# Nanobody mutations at the surface of an Hpt domain

The surface covered by the nanobody was a mostly helical patch on an Hpt domain-containing protein from Eisenbacteria bacterium, where acidic side chains lay beside hydrophobic residues and small polar ones. All structures and binding effects described here were predicted by computation, not measured at the bench.

Target sequence: MDQSNTLIDHSHLEDVSGGDREFEAELMQEFVGSTPRLISDLAQAIVVGDVKRVEISSHTIKGSCRSLGAVLMADPCFQIEKAAREGSLENAPELLQQVQQQFDALCHYIERTWNVKAA

Starting nanobody: QVQLQESGGGLVQPGGSLRLSCAASGLTFRIYRMGWFRQAPGKEREFVAMISWSGKNTDYADSVKGRFTISRDNGKNTVYLQMDSLKPEDTAVYYCAAARVVFIDGGIGYLVDSWGQGTQVTVSS

Modelled complex:
């Protein structure tokens, strides 16, 4: 089983990038560099019970994941967003753990594949 | 934060040439696209040229295409703008810029993280 195709949909990434590896590296650098703060903001919003912040924060992370084709990470972000839109944070802490786990796996894959480094 | 310092501006006659330099310092670990913008008196700042980190991808405003050439030397952390066949319309303050890709709602965009202080180019008889 090819774990790399599971972490990133390369067909989608090629549609976005036109196969330009340098542009892909720019995207990966921004994703790896900006996402920790976005996850921290989401975590804080969940802790304080701010349902609207949770919806906005999870939407933002989901959007960047989908731009890269990071479908496994996008899914728990979407689940958090959908539940928050309906007024519920009941499963948000568990789903946030999934987001973090997928992000960690994705960072290792990105560093290996595009030779970019998280700050 | 990357810091940018331009040089090479001056007074030149129409048809002449100038070469602008932009020295970058600070955190250069990020992959930046580097570019030149210009601002004439009473006008908004406008795009002139851009170059990718590797130098493989360049883009130019239509008004300068064929006359201006952007290049970079990553060993010196320096970006250049060679300006040939200069016209009075090219008179402006020229700014170096460092830009990164960003994710925006609905897609991907660019954000200028740093601007230089500018260097004056005057093309006059």
């Amino acid at each position: 089983m090819d774990q790399s195709n599971t972490l990133i949909d390369h067909s989608h990434l090629e549609d976005v990038s036109g196969g330009d590896r340098e542009f892909e590296a720019e995207l990966m650098q921004e994703f790896v560099g900006s996402t920790p703060r976005l996850i921290s903001d989401l975590a804080q919003a969940i802790v304080v019970g701010d349902v609207k912040r949770v919806e906005i924060s999870s939407h933002t992370i989901k959007g960047s994941c989908r731009s890269l084709g990071a479908v496994l990470m996008a899914d728990p972000c979407f689940q958090i967003e959908k539940a928050a839109r309906e007024g519920s944070l009941e499963n948000a802490p568990e789903l946030l753990q999934q987001v973090q786990q997928q992000f960690d796996a994705l960072c290792h894959y990105i560093e290996r594949t595009w030779n970019v480094k998280a700050a | 934060q990357v810091q940018l310092q331009e040089s090479g501006g001056g007074l030149v006659q129409p048809g002449g040439s100038l070469r602008l330099s932009c020295a970058a310092s600070g955190l250069t670990f990020r992959i930046y696209r580097m570019g030149w913008f210009r601002q004439a008196p009473g006008k908004e700042r406008e795009f002139v040229a851009m170059i990718s980190w590797s130098g493989k991808n360049t883009d130019y405003a239509d008004s300068v295409k064929g006359r201006f050439t952007i290049s970079r030397d990553n060993g010196k952390n320096t970006v250049y703008l060679q300006m040939d066949s200069l016209k009075p319309e090219d008179t402006a303050v020229y700014y170096c810029a460092a830009a990164r890709v960003v994710f925006i709602d609905g897609g991907i965009g660019y954000l200028v993280d740093s601007w230089g202080q500018g260097t004056q180019v005057t093309v006059s008889s």

Numbering runs sequentially along each chain and follows no antibody scheme. Each design was made from, and compared with, the incumbent, the best design up to that point.

## Design 1: Phe103Ser

Phe103Ser, in CDR3, ranked far lower than the starting nanobody. The phenyl ring had rested against target Leu27, Glu30, Phe31, Ser64, Ser67 and Leu68, whereas the serine version could not be placed reliably. A small hydroxyl side chain probably could not fill this partly hydrophobic site.

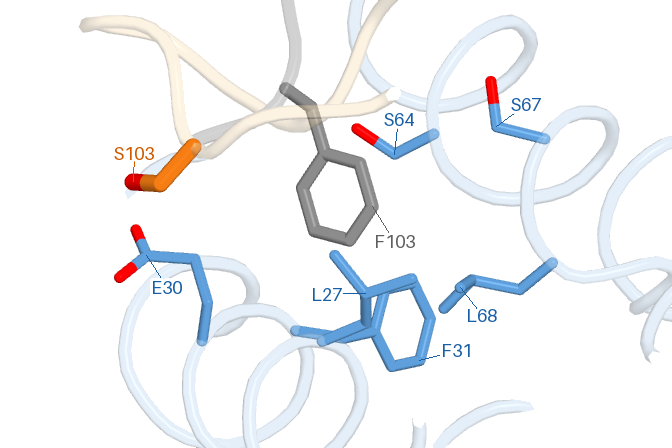
Phe103Ser, with the old side chain gray, the new one orange and target residues, including Leu27, Phe31 and Leu68, blue. Dashes in these pictures mark polar contacts in a single prediction; the text goes by what most predictions agree on, which may be fewer bonds.

## Design 2: Ile108Leu

The CDR3 mutation Ile108Leu underperformed badly in silico. Isoleucine had lain against target Phe23 and Leu27, and leucine yielded no trustworthy model of the complex. Since the two match in size and are both hydrophobic, the position of the branch may have mattered.

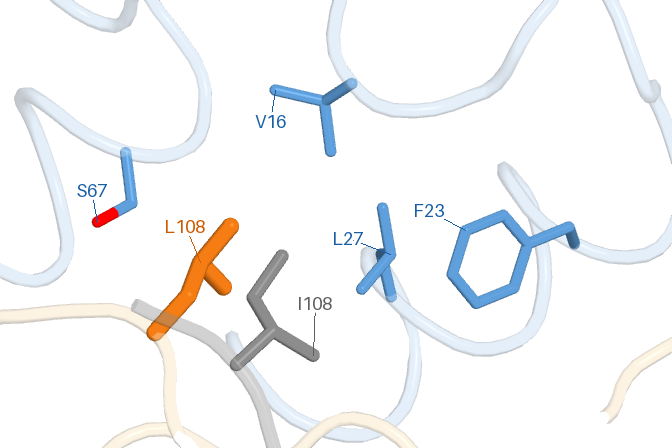
Ile108Leu beside target Val16, Phe23, Leu27 and Ser67.

## Design 3: Ile31Lys, Ser54Thr and Asn57Arg

Together, Ile31Lys, Ser54Thr and Asn57Arg were computed to be unfavorable. In CDR1, Lys31 kept the contacts with target Gln29 but lost isoleucine's packing against Ala25 and Glu26. In CDR2, Thr54 kept serine's hydrogen bonds to target Glu22 and added packing, while Arg57 formed a salt bridge with target Asp20. Binder Trp53 exchanged its backbone hydrogen bond to Glu22 for contact with target Ala25 and Gln29. The losses apparently outweighed the gains, though no mutation was isolated.

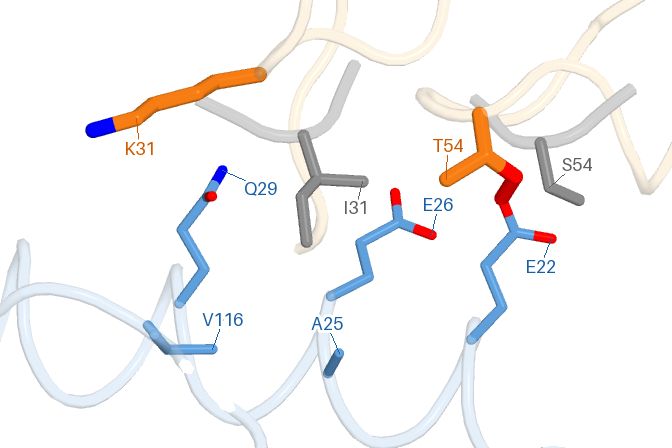
Ile31Lys and Ser54Thr near target Glu22, Ala25, Glu26 and Gln29.

## Design 4: Phe29Asp, Trp53Arg and Asn57Arg

The design with Phe29Asp, Trp53Arg and Asn57Arg ranked higher and became the incumbent. Where asparagine had hardly reached the target, Arg57 packed against Asp20, in a target loop, and paired with its charge. Arg53 only grazed target Glu22, losing a backbone hydrogen bond, and CDR1 position 29 stayed peripheral. The new salt bridge was a plausible contributor, but the credit belonged to the combination.

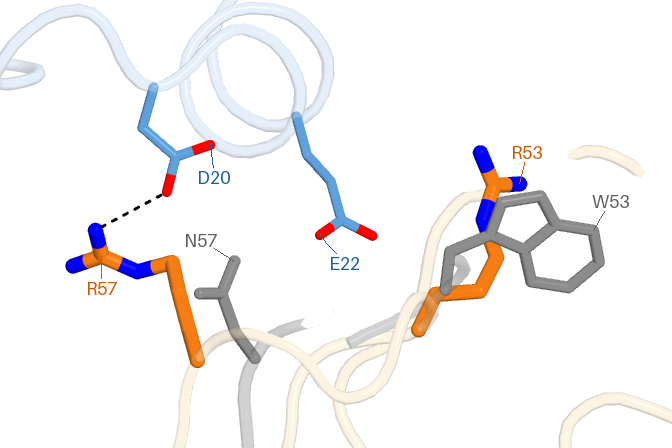
Asn57Arg and Trp53Arg with target Asp20 and Glu22.

## Design 5: Ile31Lys

On its own, Ile31Lys underperformed the new incumbent in silico. Isoleucine had covered target Ala25, Glu26 and Gln29, with a backbone hydrogen bond to the last, while lysine merely brushed the first two. Even beside a glutamate, positive charge seemed a poor substitute for compact hydrophobic packing.

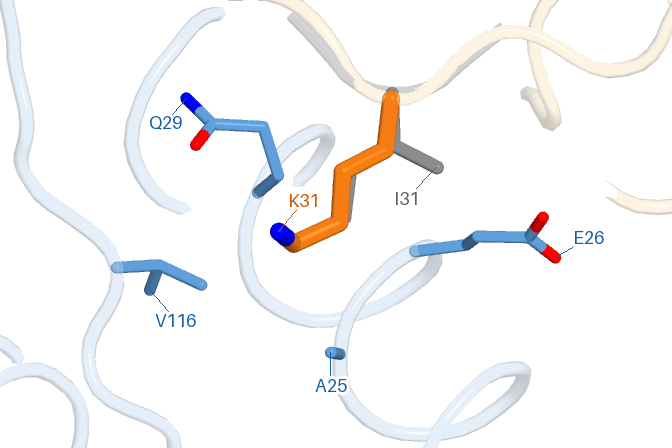
Ile31Lys near target Ala25, Glu26 and Gln29.

## Design 6: Arg57Asn, Gly107Tyr and Ile108Lys

Arg57Asn, Gly107Tyr and Ile108Lys ranked lower as a set. Asn57 replaced the salt bridge with hydrogen bonds to target Asp20 and Glu22, and Tyr107 found no lasting partner. Lys108 still reached target Phe23 but not Leu27, and binder Phe103 lost contact with target Glu30, Phe31 and Ser64. Either the missing charge pair or the disturbed CDR3 packing could have been responsible.

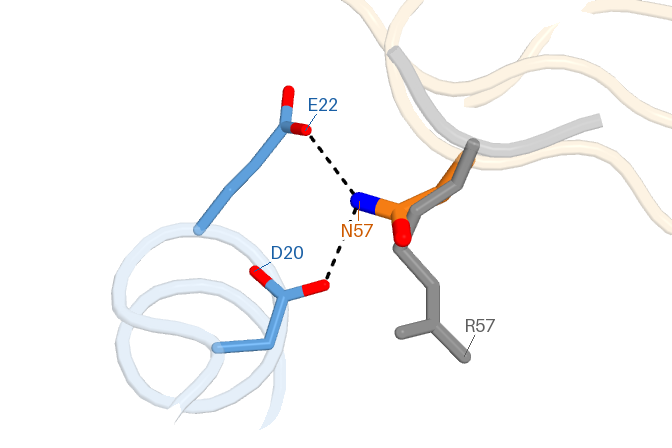
Arg57Asn with target Asp20 and Glu22.

## Design 7: Ile104Val

Ile104Val was computed to be roughly neutral and was not carried forward. Neither side chain engaged the target consistently, which may explain why this CDR3 position tolerated trimming. Elsewhere, target Glu30 gained contact with binder Val102 and lost its salt bridge to binder Arg30.

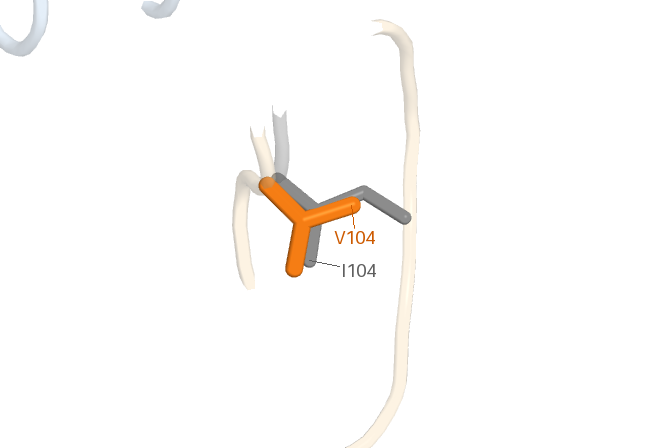
Ile104Val, with no target residue near enough to be drawn.

## Design 8: Arg30Asp

The CDR1 charge reversal Arg30Asp ranked lower than the incumbent. Arginine had leaned on target Gln29 and formed a salt bridge with Glu30, whereas aspartate only skimmed Gln29. Placing a carboxylate near this acidic helix was probably costly, despite new contacts from binder Arg57 and Val102 to target Phe23 and Glu30, respectively.

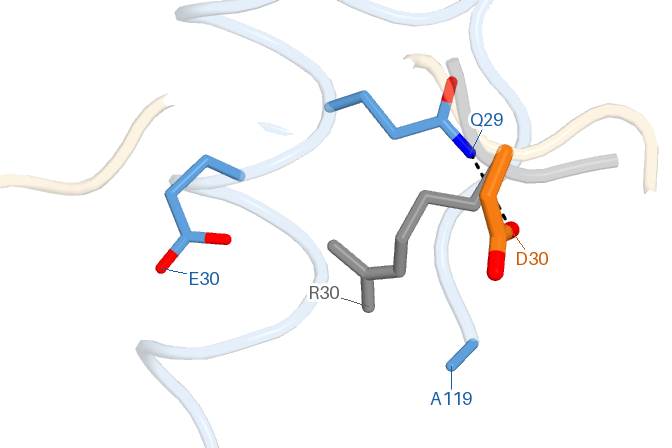
Arg30Asp near target Gln29 and Glu30.

## Design 9: Arg57Lys

Arg57Lys was computed to be strongly unfavorable. Lysine preserved the salt bridge to target Asp20 but not the packing against it. This suggested that arginine's broad, flat guanidinium group supplied more than charge, although the contacts hardly explained so large a drop.

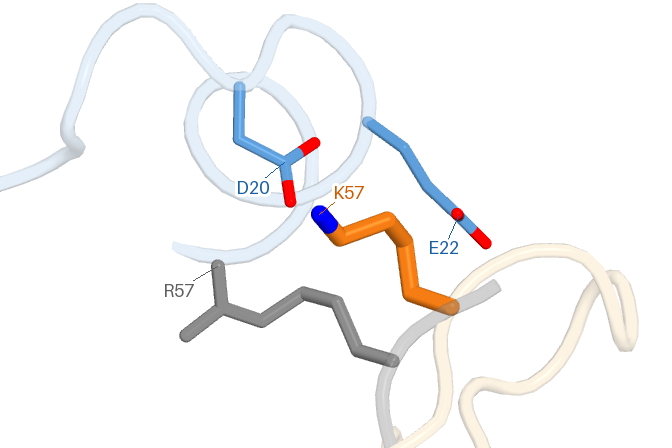
Arg57Lys with target Asp20 and Glu22.

## Design 10: Arg33Asn

Arg33Asn, in CDR1, outperformed the incumbent in silico and was kept. A hydrogen bond to target Glu26 replaced arginine's salt bridge and packing there. Binder Arg30 also lost its salt bridge, and Ile31 its packing against target Ala25 and Glu26. In CDR2, however, Ser52 and Ser54 gained hydrogen bonds to target Asp20, and Lys56 settled against that same residue. The shorter side chain may have let the nanobody shift toward the target loop.

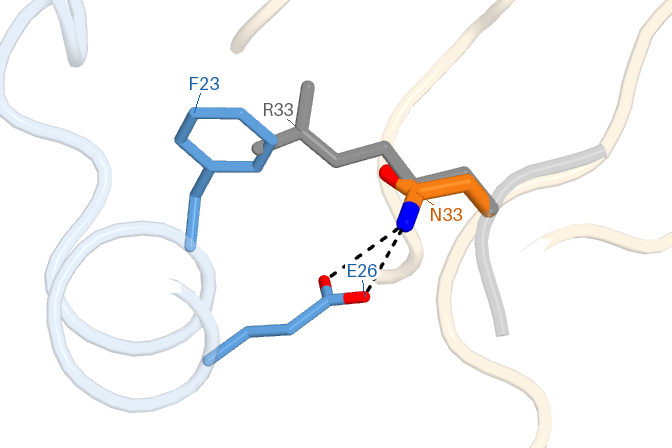
Arg33Asn near target Phe23 and Glu26, with the old binder overlaid on the new pose.

## Design 11: Ser54Thr, Gly107Lys and Asp113Lys

With Ser54Thr, Gly107Lys and Asp113Lys, the design ranked higher, and all three were carried forward. Thr54, larger by a methyl group, kept the hydrogen bond to target Asp20 and added packing against Asp20 and Glu22. Lys107 scarcely met target Ser67 and Lys113 had no stable partner, though their charge may have suited the acidic target.

CDR3 contacts also changed. Gly106 made backbone hydrogen bonds with target Ser64 and Ser67, Ile108 took over from Phe103 against Ser67, and binder Asp105 lost its hydrogen bond to target His59. The contribution of each mutation remained unresolved.

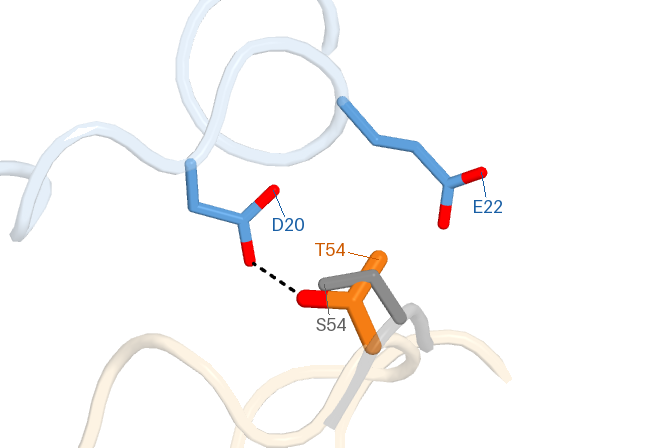
Ser54Thr with target Asp20 and Glu22.

## Design 12: Gly106Ser

Gly106Ser underperformed in silico. Serine touched target Gly63, and binder Phe103 regained contact with target Ser67, but glycine's backbone hydrogen bonds to Ser64 and Ser67 disappeared. Having no side chain probably allowed glycine to bring the CDR3 backbone close to this helix.

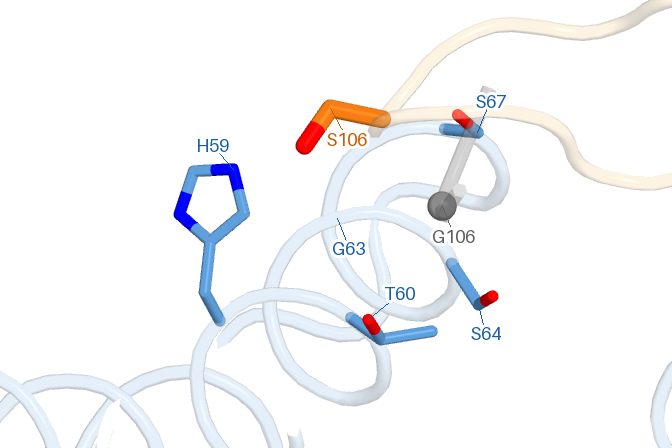
Gly106Ser beside target Gly63, Ser64 and Ser67.

## Design 13: Arg53Trp, Thr54Ser and Arg57Asn

Restoring the original CDR2 through Arg53Trp, Thr54Ser and Arg57Asn gave a design that ranked far lower. In the incumbent, Arg53 had by then formed a salt bridge with target Glu22, while Arg57 hydrogen-bonded to the target's Val16 backbone and lay against Ser17 and Phe23.

Trp53 touched Glu22 without pairing with its charge, and Ser54 kept its hydrogen bond but lost threonine's packing. Asn57 still bonded to the target backbone at Val16 and Ser17 and contacted Asp20 and Phe23. The lost charge and packing probably mattered, but their shares could not be separated.

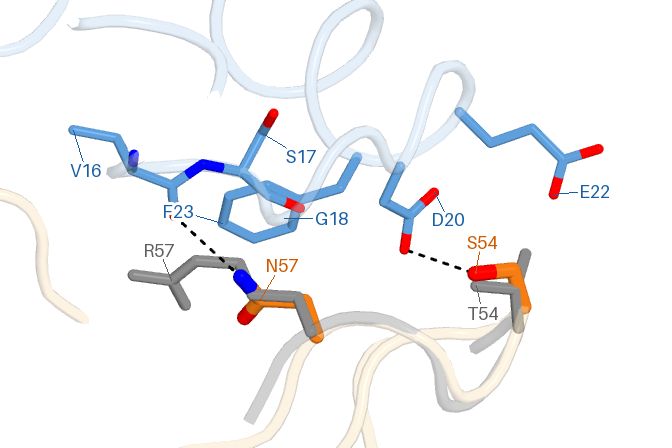
Arg57Asn and Thr54Ser near target Val16, Ser17, Asp20, Glu22 and Phe23.

## Design 14: Val102Tyr

Val102Tyr, in CDR3, was computed to be unfavorable. Both side chains rested on target Glu30, so the larger ring gained no new partner. The contacts did not explain the decline.

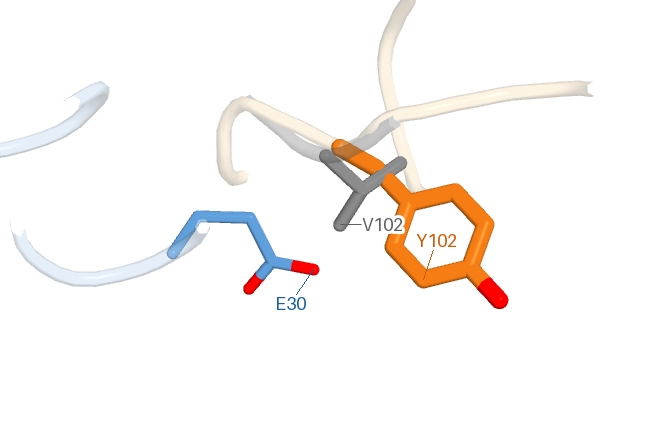
Val102Tyr beside target Glu30.

## Design 15: Tyr32Trp, Lys56Arg and Phe103Ile

The combination of Tyr32Trp, Lys56Arg and Phe103Ile underperformed by a wide margin in silico. Trp32 lost tyrosine's faint contact with target Glu26, and Arg56 met target Asp20 as lysine had. Ile103 kept most of the ring's partners and added a backbone hydrogen bond to target Glu30, but no longer reached Leu68. Binder Gly106 also lost its bond to the target's Ser64 backbone. As with Phe103Ser, the result was consistent with a need for the ring, though the other mutations could have contributed.

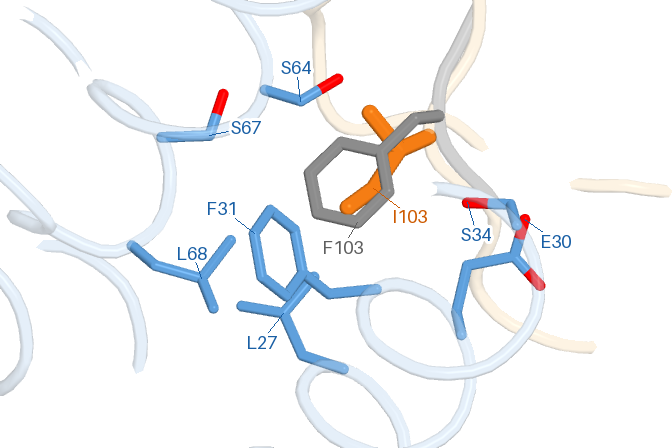
Phe103Ile among target Leu27, Glu30, Phe31, Ser64 and Leu68.

## The final design

Design 11 was the best overall and ranked far higher than the starting nanobody, with a confidently predicted interface. It carried Phe29Asp, Arg33Asn, Trp53Arg, Ser54Thr, Asn57Arg, Gly107Lys and Asp113Lys.

Final sequence: QVQLQESGGGLVQPGGSLRLSCAASGLTDRIYNMGWFRQAPGKEREFVAMISRTGKRTDYADSVKGRFTISRDNGKNTVYLQMDSLKPEDTAVYYCAAARVVFIDGKIGYLVKSWGQGTQVTVSS

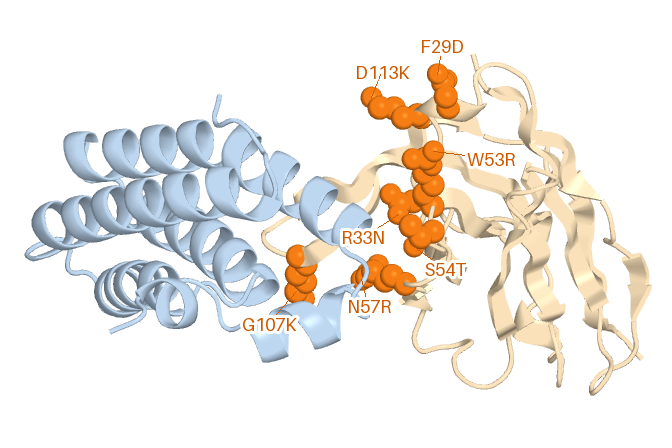
The final complex, with the target pale blue, the binder pale orange and side chains that differ from the start as orange spheres.

## What this target wants from a binder

The predictions favored a closely fitted, hydrophobic CDR3. Phe103 spanned target Leu27, Phe31 and Leu68, with binder Val101 and Ile108 also against Leu27 and a compact Val102 on target Glu30. Glycine at binder position 106 supplied backbone bonds to target Ser64 and Ser67.

Around the target's acidic residues, they favored a basic, hydrogen-bonding CDR2, supported mainly as a group: Arg53 at target Glu22, Ser52, Thr54 and Lys56 at target Asp20, and Arg57 by target Val16, Ser17 and Phe23. Opposite charges were not always preferred, since neutral Asn33 ranked above arginine at target Glu26.

The computed results argued against removing the ring at binder position 103, rebranching 108, enlarging 102 or 106, placing aspartate at 30, or using lysine at 31 or 57. Even conservative exchanges carried large predicted costs at 57 and 108, suggesting that this surface needs the right side-chain shape as well as the right chemistry.